Client: The target is the transcriptional regulator WhiB from Actinomycetota, with this sequence: MKASPLDTQWMASGNCAEQPPSQFFPSDGVGVDAARRICVDCPVKSECLEYALDHRIDHGVWGGTSERERRRIHKARSGRRVIPVSAG

The starting design is a 78-residue minibinder: SPEEERGFAVIDALRDEVLAIAKRLAGSGIPEHMARRLLFNAIATIFERETGEPLDSKIAEKIVRKYLKLAKRINANQ

Where do they meet?

Consultant: The binder's second helix and the loop before it cover a site that includes target Trp10, Met11, Pro21, Phe24, Phe25, Tyr51 and Trp62, along with the target loop carrying Ile57, Asp58 and His59. Every structure and every effect on binding here is a computational prediction, not a measurement.

Client: How would you characterise the impact of I30G/P31G on the bound state?

Consultant: It is predicted to be greatly destabilised. In the starting design, our baseline, binder Ile30 rests on target Thr8 and Met11, and binder Pro31 on Met11 and Ala12. With glycines, the binder cannot be placed reliably. The loop probably loses both packing surface and stiffness.

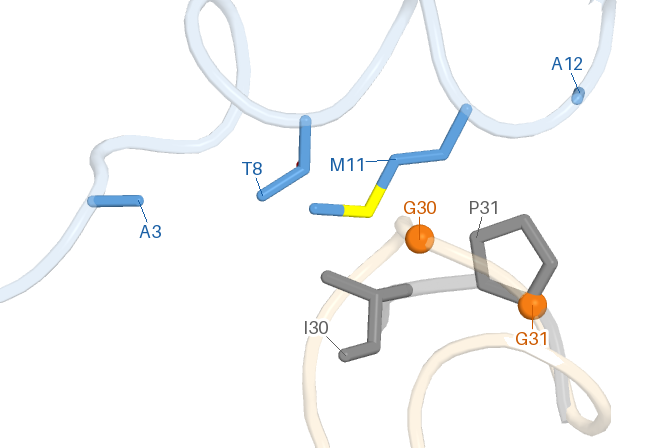
I30G/P31G near target Thr8, Met11 and Ala12, with old side chains gray, new ones orange and target residues blue. Here and below, any dashes link polar atoms that lie close in one sampled model; only those that persist from model to model count as bonds in the text.

Client: Give me a call on M34Q/E48M: keep, cut, or indifferent?

Consultant: Cut; predicted binding is far worse. Binder Met34 sits against target Trp10, Met11 and Trp62, and binder Glu48 against target His59. The variant has no dependable pose. A polar amide may suit that greasy patch poorly, but either mutation could be responsible.

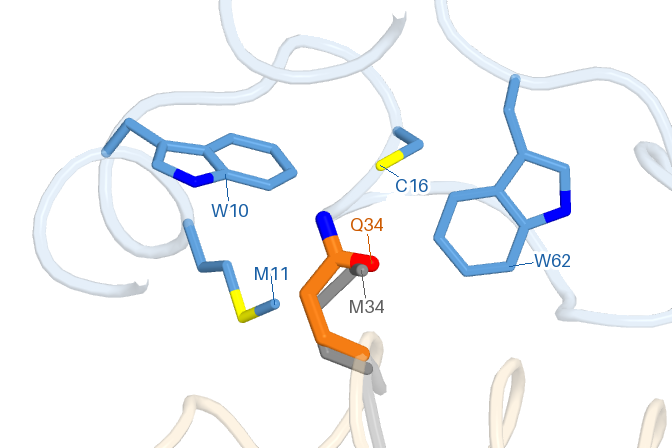
M34Q with target Trp10, Met11 and Trp62.

Client: Is L38Q/T45V a neutral change as far as binding goes?

Consultant: No, it's predicted to be very detrimental. Binder Gln38 keeps leucine's contacts with target Tyr51 and Trp62, and adds a hydrogen bond to Tyr51. Binder Val45 loses threonine's hydrogen bond to target His59 and touches Asp58 instead. The new bond may not repay that loss and the cost of burying an amide.

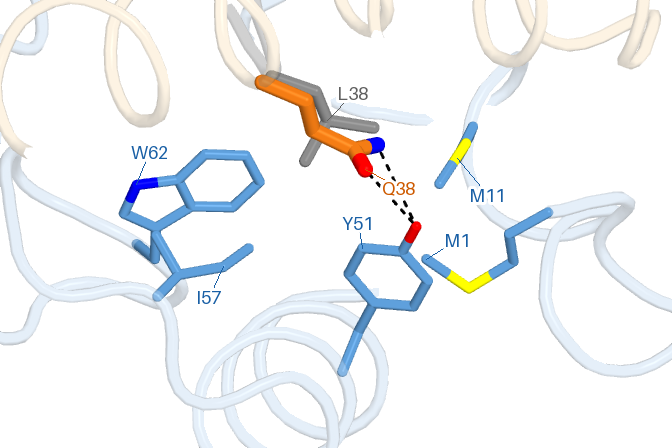
L38Q with target Tyr51, Ile57 and Trp62.

Client: So if I introduce I30F/R37L, does binding go down?

Consultant: Yes, it's expected to drop sharply. Binder Arg37 lies across target Cys16, Pro21, Phe24, Phe25 and Trp62, and hydrogen-bonds to the Val61 backbone. Leucine keeps most of that packing but loses Cys16 and the bond. Binder Phe30 adds a contact with target Ala3, and binder His33 gains a bond to the target's Met11 backbone, so the contacts don't clearly explain a drop this large.

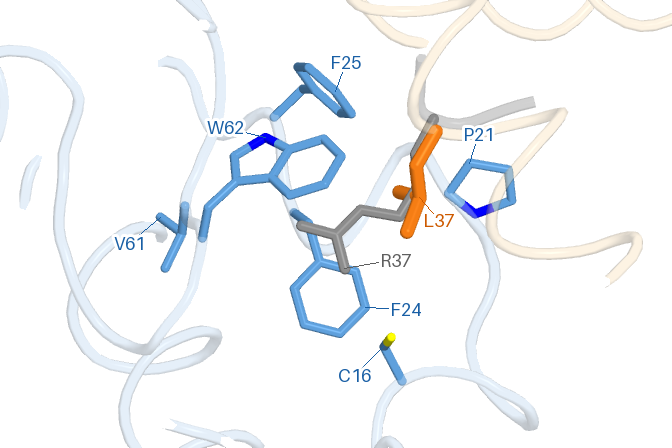
R37L with target Pro21, Phe24, Phe25, Val61 and Trp62.

Client: What does P31V/R37N do to the bound state?

Consultant: The modelled complex is strongly destabilised. Binder Val31 touches target Met11 and Ala12 as proline does, but binder Asn37 retains only target Trp62. Asparagine seems too short and polar to span the patch, though losing proline's rigidity could also matter.

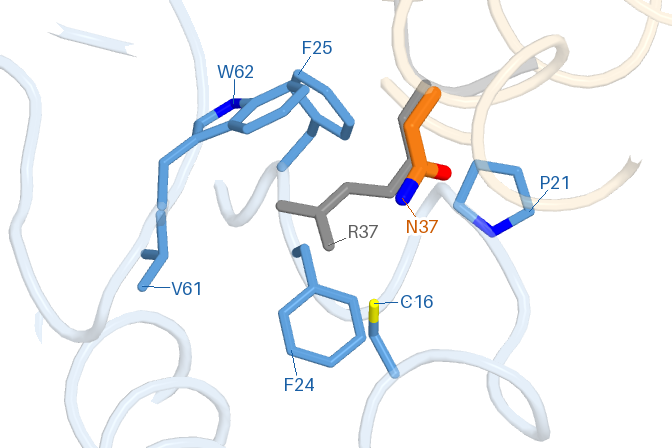
R37N with target Pro21, Phe24, Phe25 and Trp62.

Client: Keep, cut, or indifferent on L38Y/A44V?

Consultant: Cut; computed binding worsens greatly. Binder Tyr38 stays on target Tyr51 but trades Trp62 for His55 and Ile57. Binder Val44 touches target His59, just as alanine does. The larger ring may not fit where leucine sits, although this step doesn't isolate it.

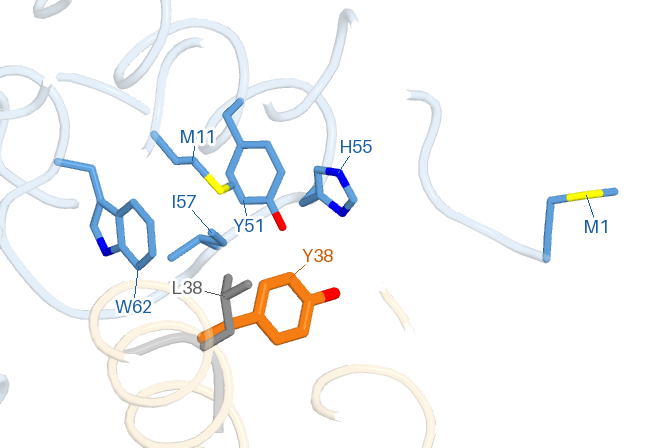
L38Y with target Tyr51, His55, Ile57 and Trp62.

Client: Is R37Q/A44S neutral for binding?

Consultant: No, the prediction is much worse. Binder Gln37 holds on to target Pro21, Phe25 and Trp62, but loses Cys16, Phe24 and the Val61 hydrogen bond. Binder Ser44 still meets target His59. Thinner coverage of the aromatic patch is a plausible cause.

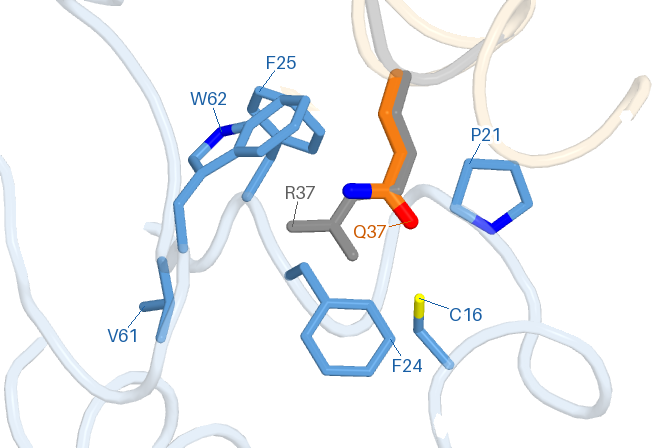
R37Q with target Cys16, Pro21, Phe24, Phe25 and Trp62.

Client: If I introduce N41D/A44L, does binding go down?

Consultant: No, predicted binding goes up, and this becomes the baseline. Like asparagine, binder Asp41 touches target Ile57 and hydrogen-bonds to the backbone of Asp58 and His59. Binder Leu44 keeps target His59 and also reaches Phe25. A carboxylate is a good partner for backbone NH groups, and leucine offers more nonpolar surface than alanine, so either or both may help.

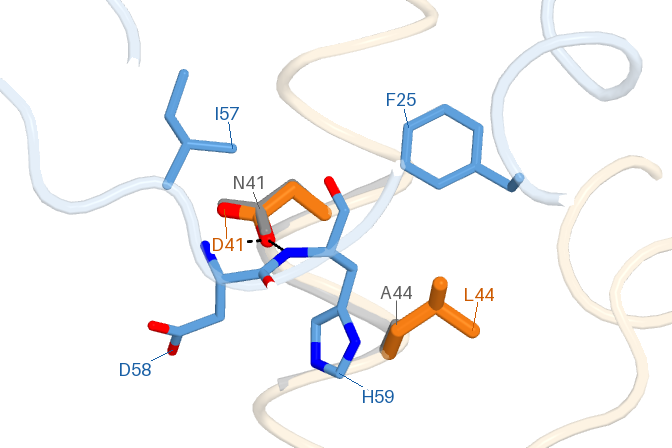
N41D/A44L with target Phe25, Ile57, Asp58 and His59.

Client: How would you characterise the impact of R36D/L38V on the bound state?

Consultant: It is essentially unaltered in the prediction, so the baseline stays. Binder position 36 touches target Pro21 with either charge. Binder Leu38 now contacts target Tyr51, Ile57 and Trp62, whereas valine reaches only Tyr51. A smaller aliphatic side chain appears tolerable there, at least in this pairing.

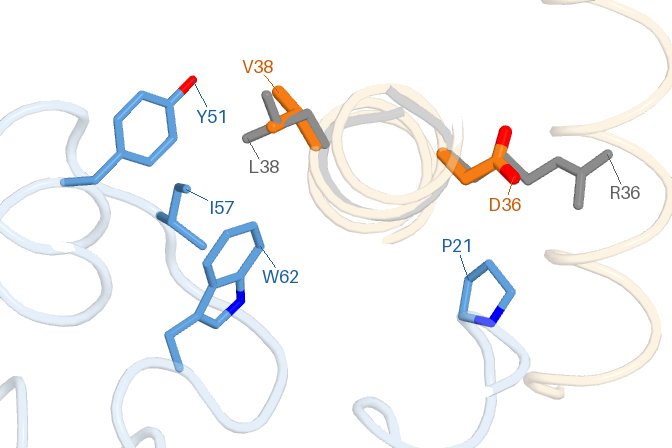
R36D/L38V with target Pro21, Tyr51, Ile57 and Trp62.

Client: What's your call on M34W/R37I?

Consultant: Cut; binding is predicted to be far weaker. Binder Met34 and Arg37 both lean on target Trp62 in the baseline, and the variant has no trustworthy placement. A bulky indole and a beta-branched isoleucine may be unable to follow the surface as those flexible chains do.

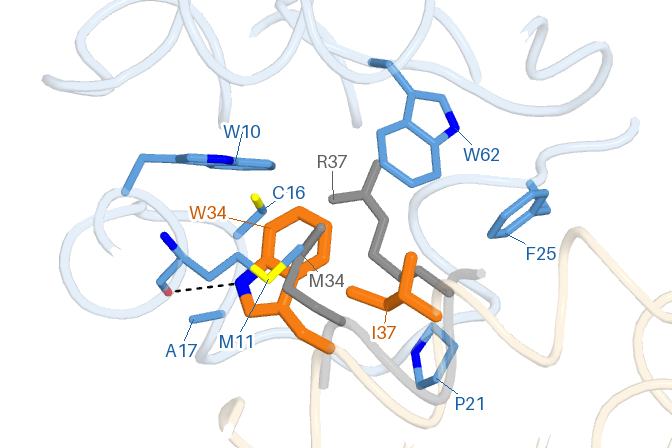
M34W/R37I with target Trp10, Met11, Pro21, Phe25 and Trp62.

Client: Is A20R/F40W a neutral change?

Consultant: No, it's predicted to be beneficial, and both mutations join the baseline. Binder position 20, in the first helix, makes no lasting target contact before or after. Binder Trp40 covers target Pro21, Ser22 and Phe25, as phenylalanine does, while binder Glu61 loses its hydrogen bond to Ser22. The broader ring may pack more fully, but the contacts don't establish which mutation helps.

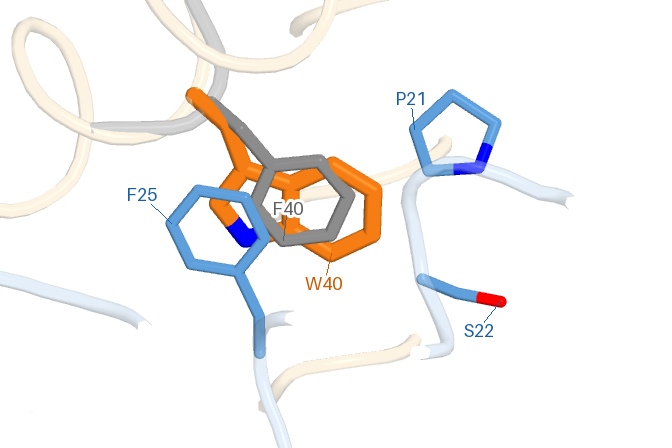
F40W with target Pro21, Ser22 and Phe25.

Client: So with R37Q/L44I, does binding go down?

Consultant: Yes, computed binding drops steeply, and the pose becomes uncertain. In the baseline, binder Arg37 and Leu44 both touch target Phe25. Glutamine again accompanies a large loss, though isoleucine, which favors helices less than leucine, may contribute.

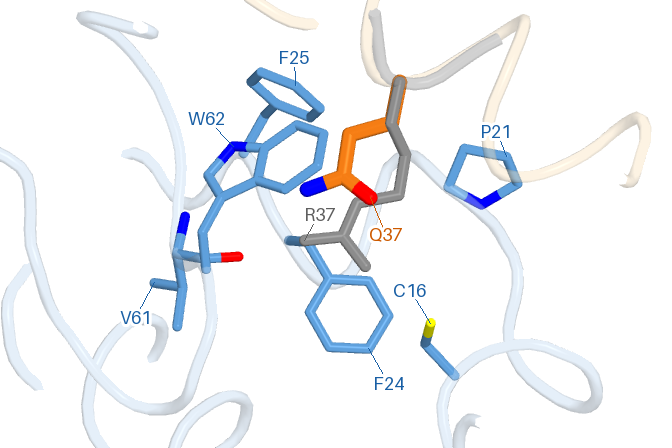
R37Q laid onto the earlier design's pose, with target Pro21, Phe24, Phe25 and Trp62.

Client: How does R36Q/R37M affect the bound state?

Consultant: Its predicted stability is about the same, so the baseline stays. Binder Gln36 still touches target Pro21. Binder Met37 loses the hydrogen bond to target Val61 but keeps Pro21, Phe24, Phe25 and Trp62. That suggests the bond and the charge are dispensable if a long, flexible, nonpolar chain fills the space. Leucine reaches the same residues in its much poorer variant, so shape may matter too.

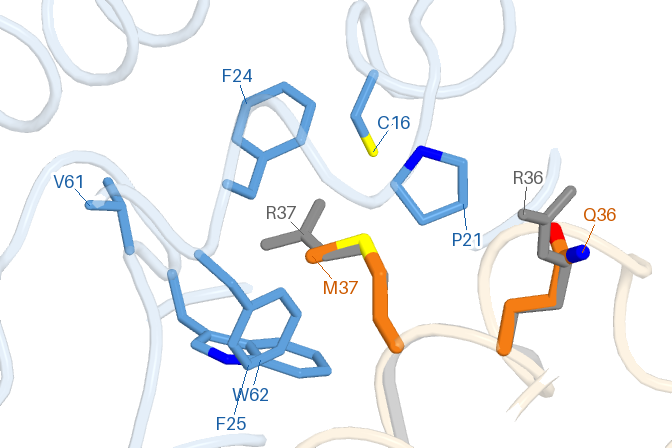
R36Q/R37M with target Pro21, Phe24, Phe25, Val61 and Trp62.

Client: Give me a call on L38R/W40E.

Consultant: Cut; expected binding is far worse, with no reliable pose to inspect. Binder Leu38 normally faces target Tyr51, Ile57 and Trp62, and binder Trp40 faces target Pro21, Ser22 and Phe25. These largely nonpolar surfaces probably give charged groups little in return for shedding water.

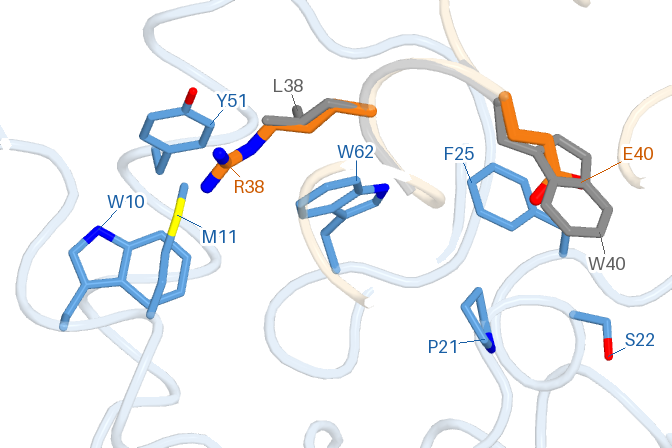
L38R/W40E laid onto the earlier design's pose, with target Pro21, Phe25, Tyr51 and Trp62.

Client: Is R24M/M34I neutral as far as binding goes?

Consultant: No, it's modelled as detrimental. Binder position 24 has no consistent target contact either way. Binder Ile34 keeps target Met11 but loses Trp10 and Trp62. I infer that methionine's reach matters, beyond its being hydrophobic, although an effect of R24M on the binder's fold can't be excluded.

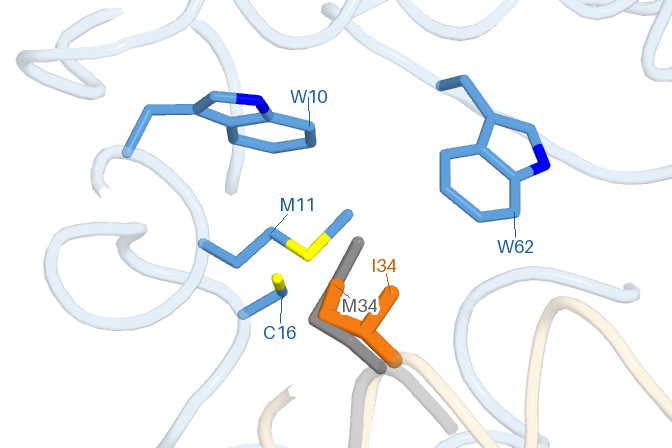
M34I with target Trp10, Met11 and Trp62.

Client: If I introduce P31D/R37K, does binding go down?

Consultant: Yes, it's predicted to fall a long way. Binder Asp31 loses target Ala12 and only grazes Met11. Binder Lys37 keeps arginine's packing partners but not the bond to target Val61. Binder His33 gains contact with target Pro21 and bonds to the Cys16 and Gln19 backbones, without rescuing the design. The cost may lie in a looser loop, or in burying lysine's charge without that Val61 bond.

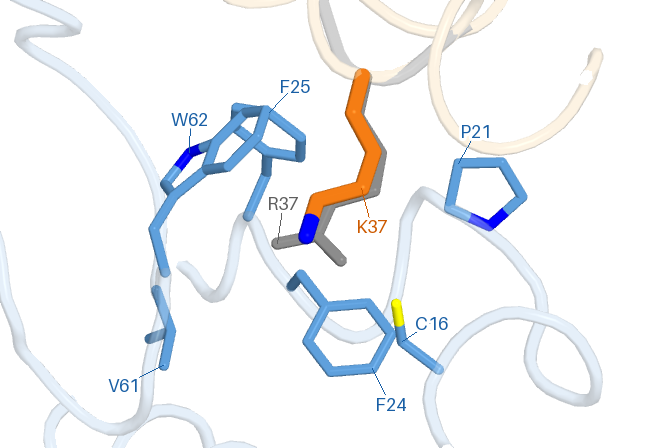
R37K with target Pro21, Phe24, Phe25, Val61 and Trp62.

Client: What is the impact of G29N/L38P on the bound state?

Consultant: It is heavily destabilised in the prediction, and no convincing pose emerges. Proline at binder position 38 likely disrupts the main binding helix, as well as removing leucine from target Tyr51, Ile57 and Trp62. Binder Gly29 has no stable target contact, but could be helping the loop turn.

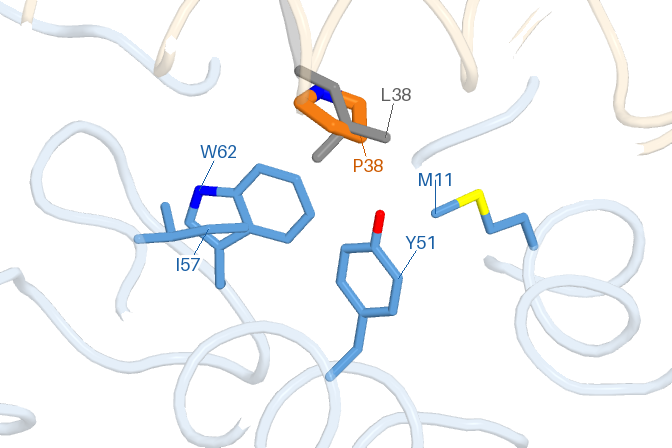
L38P with target Tyr51, Ile57 and Trp62.

Client: And L38Y/D41E: keep, cut, or indifferent?

Consultant: Cut; modelled binding is much weaker. Binder Tyr38 touches only target Tyr51. Binder Glu41 adds packing against target Phe25 and His59, but loses aspartate's hydrogen bonds to the His59 backbone and side chain, and brings its charge near target Asp58. Binder Glu48 also loses its packing on His59. Repulsion and a poorly fitting ring may both contribute.

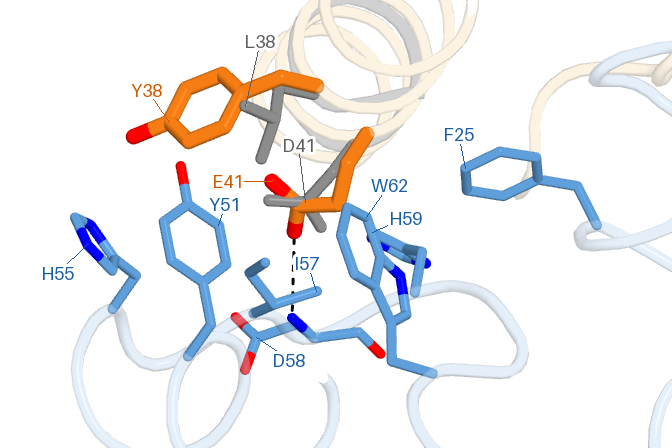
L38Y/D41E with target Phe25, Tyr51, Asp58, His59 and Trp62.

Client: Which design comes out best?

Consultant: The one carrying A20R/F40W/N41D/A44L, which has a confidently modelled interface and is predicted to bind far better than the start: SPEEERGFAVIDALRDEVLRIAKRLAGSGIPEHMARRLLWDAILTIFERETGEPLDSKIAEKIVRKYLKLAKRINANQ

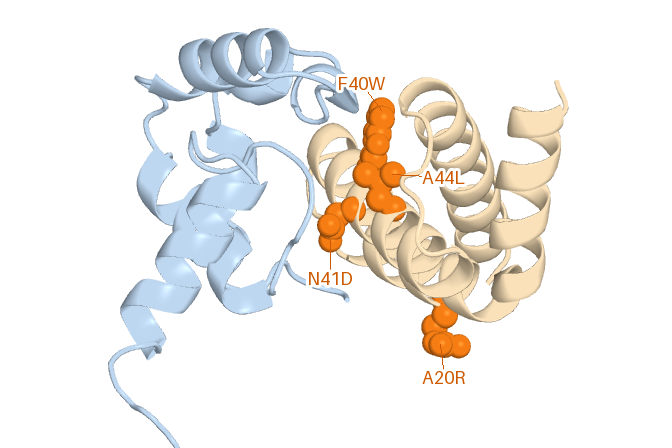
The whole final complex, with the target pale blue, the binder pale orange and side chains that differ from the start as orange spheres.

Client: What does this target want from a binder?

Consultant: The predictions favor an intact helix laying nonpolar surface over the target's aromatic residues, though paired mutations make each assignment an inference. On the binder, that means methionine at 34 for target Trp10, Met11 and Trp62, and a long chain at 37, arginine or possibly methionine, across target Pro21, Phe24, Phe25 and Trp62. Position 38 suits leucine, or perhaps valine, against target Tyr51. A large aromatic at 40 and leucine at 44 flank target Phe25.

At the polar edge, they favor a short hydrogen-bond acceptor, binder Asp41, for the backbone of target Asp58 and His59, with binder Thr45 and Glu48 also bonding to His59. Binder Ile30 and Pro31 hold the loop against target Met11, while position 36 appears permissive.

The predictions disfavor glycines at binder positions 30 and 31; branched, bulky or polar replacements at 34; amides, lysine or branched chains at 37; tyrosine, glutamine, arginine or proline at 38; and glutamate at 40 or 41.